User: The target is a nitroreductase from a Chloroflexota bacterium, possibly one domain of it, and the binder is a nanobody.

Target: MFTIADIFTGRYKLIRFFSKFHLFILKKFNNKYLNNLLGIPVLVLITIGRKSNVKRFAPLVYFNIDNSYIIVASNGGNPNDPNWYKNLICKDTVSINISGKEFECSYEILKNDYRTKIWTEIIKIYPKYTEYQKLSKRIIPLIKLNKI

Starting nanobody: EVQLVESGGGLVQPGGSLRLSCAASGVTFDDYVMGWFRQAPGKGREFVATHSLVLNGGRTNYADSVKGRFTISRDNAGNSVYLQMNSLRAEDTAVYYCLFLAIRDVGDLSGEAYWGQGTQVTVSS

Where does it sit?

Model: It covers the target's hydrophobic L37, L38 and I40, the strand around V61, the S74 to G76 loop, and Y126 and Y132. Numbering is sequential along each chain, not an antibody scheme. All structures and outcomes here are computed from modelled interfaces, not measured.

User: What comes of D to Y at position 105, L to R at 109 and Y to P at 114, all in CDR3?

Model: The variant ranks lower than the start, with no reliable pose. Binder D105 originally hydrogen-bonds to the target's S74 loop, and L109 lies against target L38, V42 and V61. Charge probably suits that greasy patch poorly, but the substitutions aren't tested separately here.

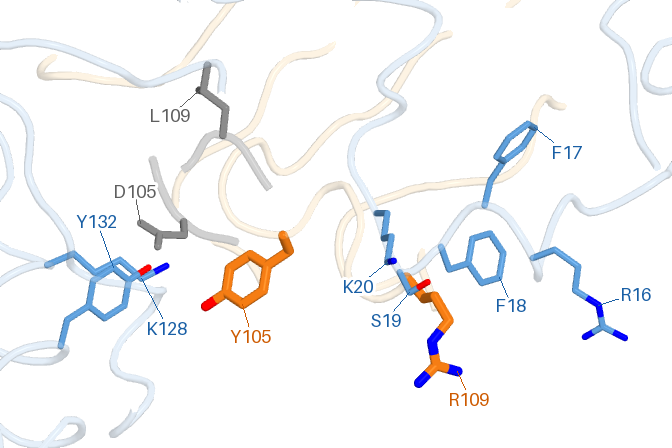
Substitutions at 105 and 109, overlaid on the earlier pose near target F17, K20 and Y132, with old side chains gray, new ones orange and target residues blue. Dashes in these pictures mark polar contacts in a single prediction; the discussion ignores those that don't recur across predictions.

User: And L to M at position 55, in CDR2?

Model: Computed binding goes up, making this the running best. Leucine touches only target Y126, whereas methionine, in a shifted pose, also reaches V61 and F63. Its longer, flexible chain seems to fit this hydrophobic recess.

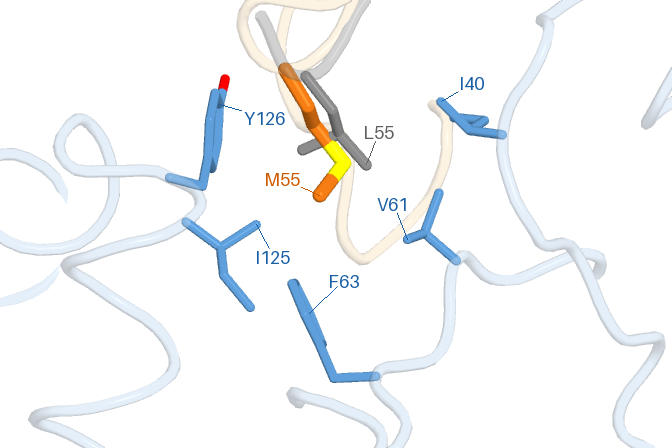
L to M at 55, with target V61, F63 and Y126.

User: What about G to S at position 107, D to S at 108 and S to T at 110?

Model: This outperforms the running best in silico, so all three carry forward. Where glycine only grazed the target, binder S107 pairs backbones with V61 and hydrogen-bonds to S74 and Y129. Position 108 loses its bond to target W84, and T110 has no lasting contact. S107 is the plausible contributor, though it isn't isolated.

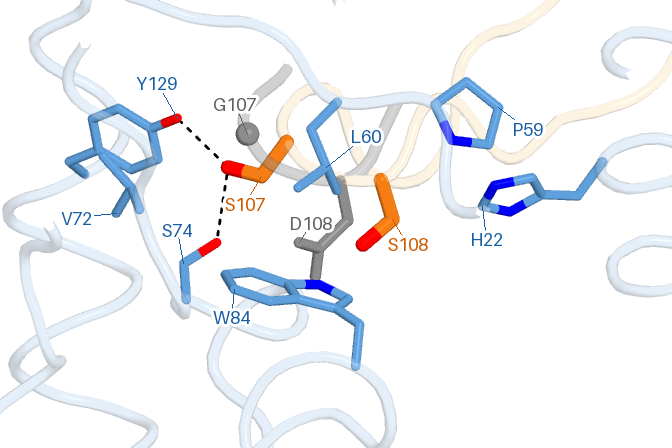
Substitutions at 107 and 108, with target S74, W84 and Y129.

User: S to F at position 52, L to Y at 99 and G to L at 111?

Model: The variant is far less likely to bind, by the model, and has no trustworthy pose. Binder S52's hydrogen bond to the target's L38 backbone needs a hydroxyl that phenylalanine lacks. All three side chains grow, so crowding is also possible.

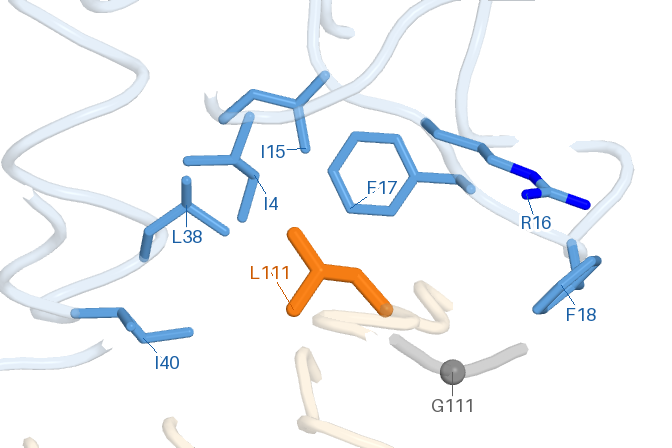
G to L at 111, with target F17, F18 and L38.

User: How about S to D at position 108, A to I at 113 and Y to D at 114?

Model: It ranks lower. Binder D114 gains a hydrogen bond to target S19, but position 113 leaves target F8, and the restored D108 only brushes W84. As the pose moves, binder V106 also loses target V61, so lost packing may outweigh the polar gains.

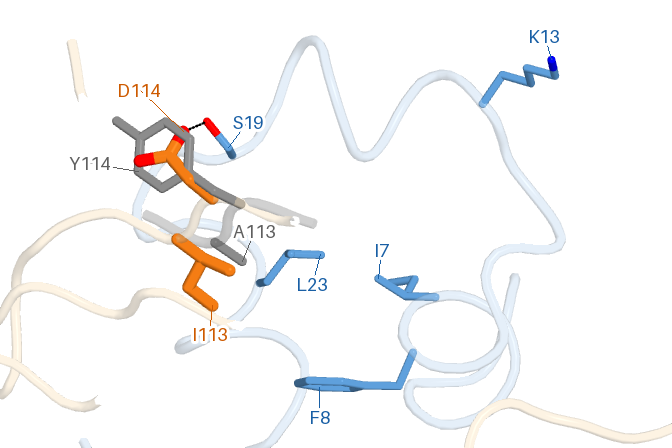
Substitutions at 113 and 114, with target F8 and S19.

User: V to L at position 33, L to Y at 99 and S to I at 107?

Model: Computed binding drops sharply, and no dependable pose emerges. Binder V33 had rested on target L38. Isoleucine at 107 cannot replace serine's hydroxyl in the polar niche by target S74 and Y129, though any of the three could be responsible.

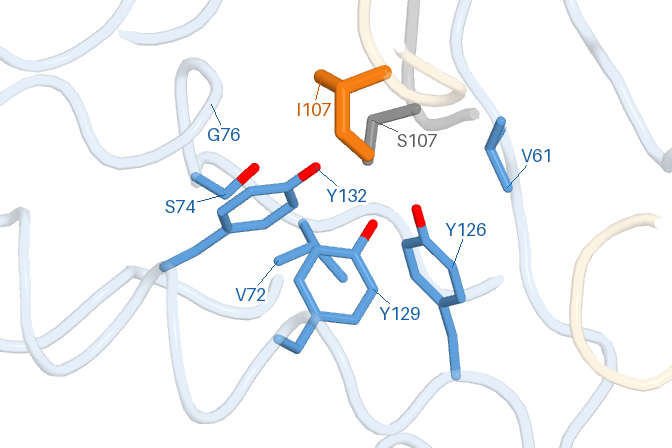
S to I at 107, with target V61, S74 and Y129.

User: A to D at position 113 alone?

Model: It ranks about level, so the running best stays. The residue swaps packing against target F8 for a hydrogen bond to S19, apparently an even trade.

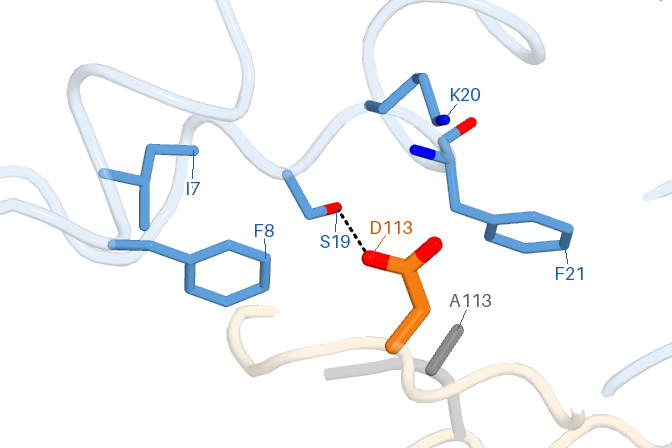
A to D at 113, with target F8 and S19.

User: S to G at position 52, L to R at 101 and A to S at 113?

Model: These are predicted to weaken binding. Binder G52 loses the bond to target L38, R101 keeps target F8 but not L37, and S113 bonds to F8's backbone. The shifted pose also separates binder D31 from target Y126, which may add to the cost.

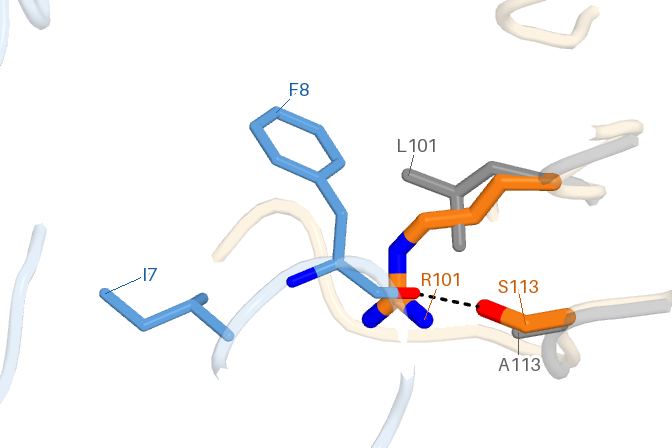
Substitutions at 101 and 113 near target I7 and F8, with the old binder overlaid on the new pose.

User: N to W at position 56, R to H at 59 and L to P at 109?

Model: The variant underperforms in silico. Binder W56 gains packing with target I40 and I125, but H59 loses target G39, and proline covers less of leucine's patch, giving up target V42 and P59. Binder V54 and M55 also leave I40, so tryptophan may merely displace its neighbours.

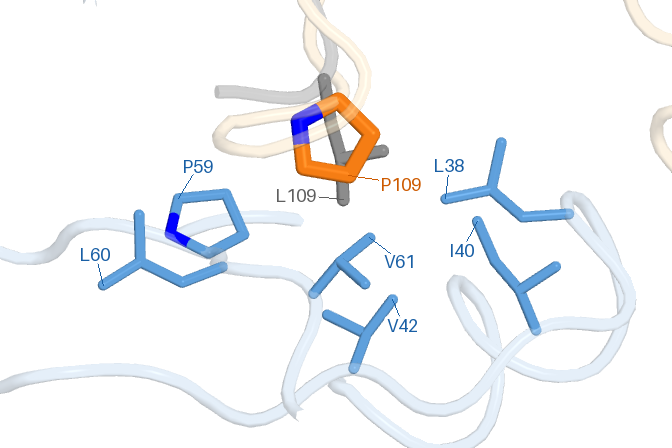
L to P at 109, with target L38, V42 and V61.

User: G to R at position 57 with R to W at 59?

Model: The pair ranks higher and joins the running best. Unlike glycine, binder R57 reaches target G39 and bonds to its backbone. W59 retains arginine's contact with G39, adds L38 and bonds to the backbone of N36. Tryptophan's broad ring and NH donor plausibly suit this loop, although the pose shifts and binder S52 loses its bond to L38.

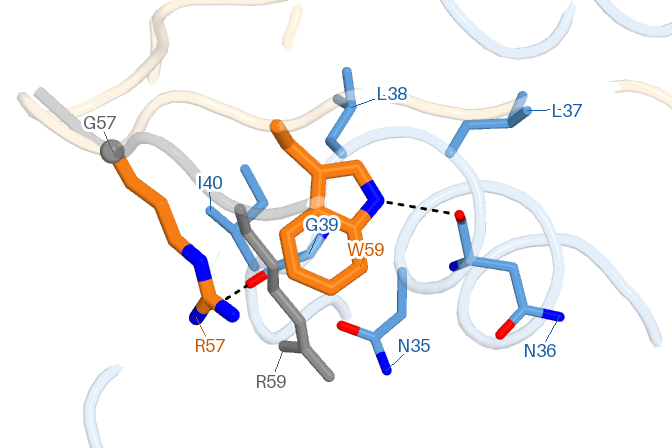
Substitutions at 57 and 59, with target N36, L38 and G39.

User: S to D at position 52 and L to K at 99?

Model: This ranks far lower, without a credible pose. Binder S52 had been skimming target L37 and L38, with L99 against target I7. Both substitutions put charge beside hydrophobic surface, where shedding water is probably costly.

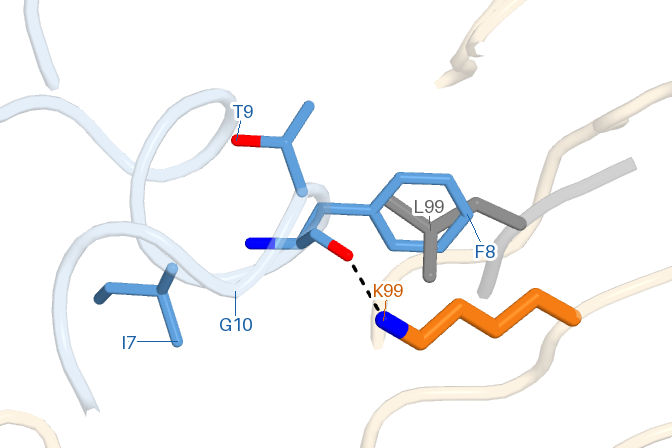
L to K at 99, with target I7 and F8.

User: D to V at position 105 by itself?

Model: Computed binding goes down. Aspartate hydrogen-bonds to target S74 and the G76 backbone, while valine leaves that loop and leans on Y126. The loop appears to want a hydrogen-bond acceptor, consistent with the earlier tyrosine variant.

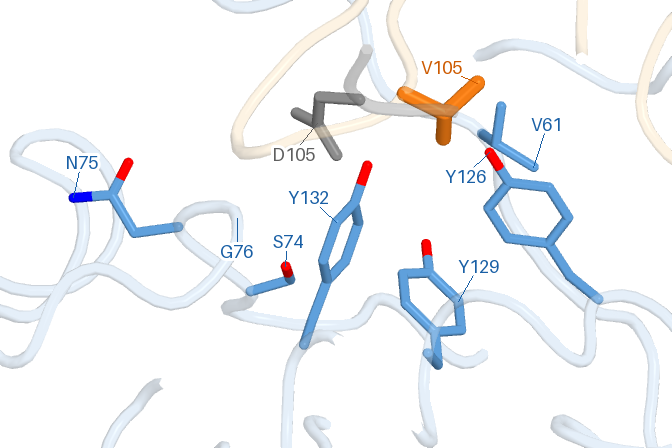
D to V at 105, with target S74, G76 and Y126.

User: L to Y at position 109 and G to L at 111?

Model: They are predicted to weaken binding greatly, leaving no convincing pose. In the running best, binder L109 packs against target L38 and V61, and the backbones of 109 and 111 bond to target I4 and F2. Extra bulk may prevent so close an approach.

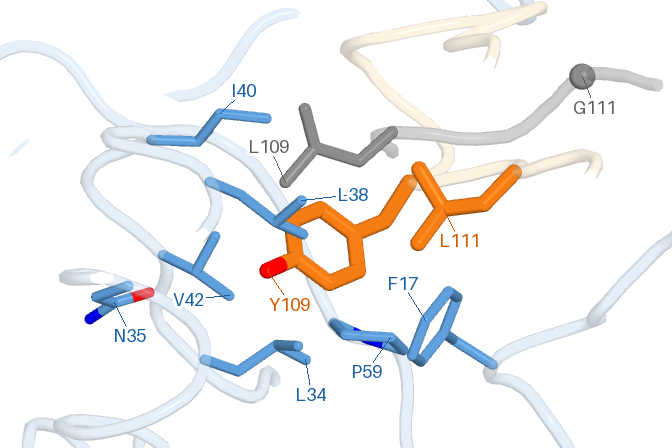
Substitutions at 109 and 111, with target F17, L38 and V42.

User: What does L to H at position 99 do?

Model: It underperforms by a wide margin in silico. Leucine touches target I7, histidine finds no steady partner, and binder F47 and T50 lose target F8. Tyrosine and lysine here also appeared in much lower-ranked variants. Since leucine's own contact is modest, it may support the binder's shape.

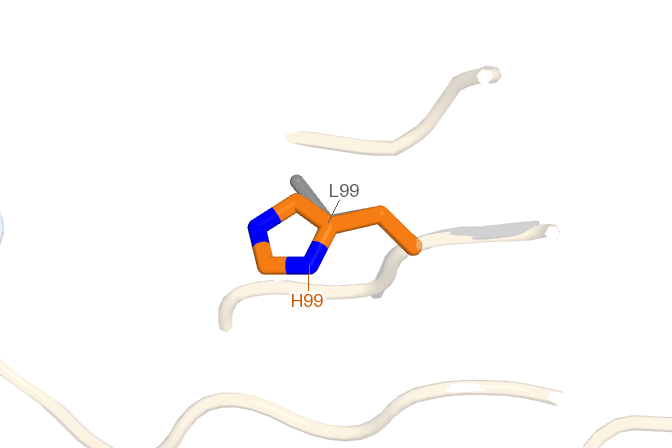
L to H at 99, with the old binder overlaid on the new pose and no target residue near enough to draw.

User: D to P at position 30, R to H at 57 and G to L at 111?

Model: By the model, this variant is less likely to bind. Binder P30 still touches target K128 but forfeits aspartate's salt bridge, and H57 loses the bond to target G39. L111 trades a backbone bond with target F2 for packing on L23, which apparently doesn't compensate.

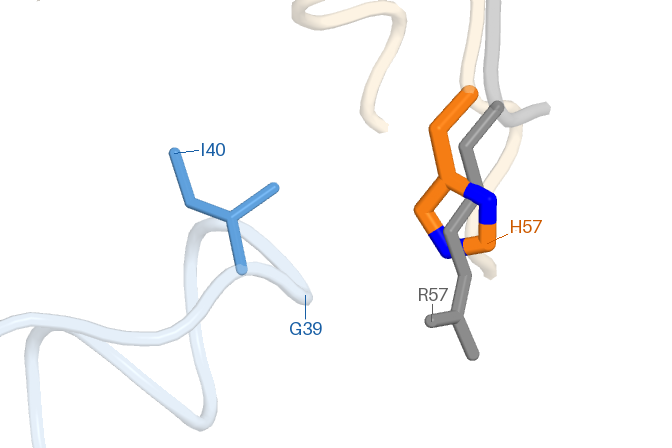
R to H at 57, with target G39 and I40.

User: T to F at position 50, V to I at 54 and E to D at 112?

Model: The variant ranks higher and becomes the running best. Position 50 moves from target F8 to an aromatic contact with F21, and I54 adds target L38 to valine's contact with I40. Position 112 has no steady contact either way. Fuller hydrophobic packing is the likely reason, with credit unassigned.

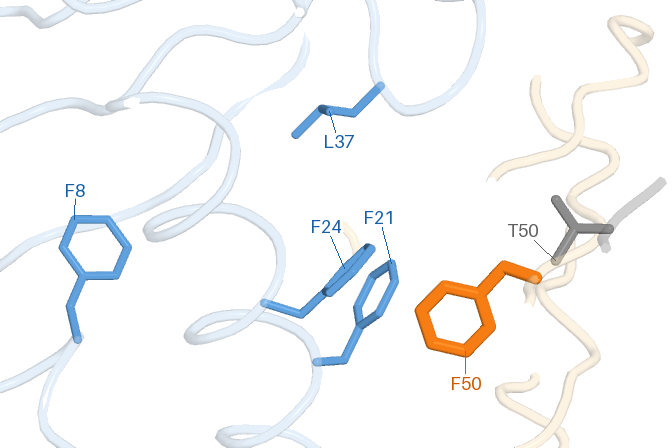
T to F at 50, with target F8, F21 and F24.

User: Which design is best overall, and what does this target want?

Model: That last variant, which ranks far higher than the start, with a moderately confident predicted interface.

Final nanobody: EVQLVESGGGLVQPGGSLRLSCAASGVTFDDYVMGWFRQAPGKGREFVAFHSLIMNRGWTNYADSVKGRFTISRDNAGNSVYLQMNSLRAEDTAVYYCLFLAIRDVSSLTGDAYWGQGTQVTVSS

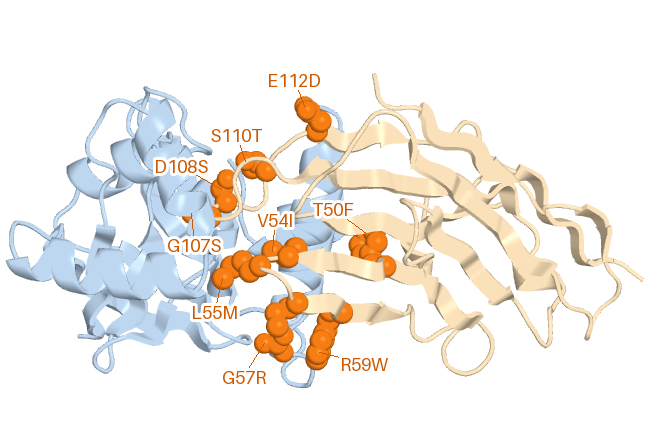
The final complex, with the target pale blue, the binder pale orange and side chains that differ from the start as orange spheres.

The predictions favor hydrophobic cover from CDR2: F50 on target F21, I54 on L38 and I40, M55 on V61, F63 and Y126, and W59 along the N36 to G39 loop. Of these, only methionine is tested alone. R57 arrives with W59 but shows no steady contact in the final model.

In CDR3, they favor small polar side chains, D105 and S107, around target S74, with hydrophobic V106 on target Y126 and Y129, and L109 on V61. In CDR1, acidic D30 pairs with target K128, and D31 bonds to Y126.

They disfavor replacing binder D105 with valine or L99 with histidine. On weaker evidence from combined substitutions, they also argue against bulk at 107 and 111, bulk or charge at 52, and giving up leucine at 109.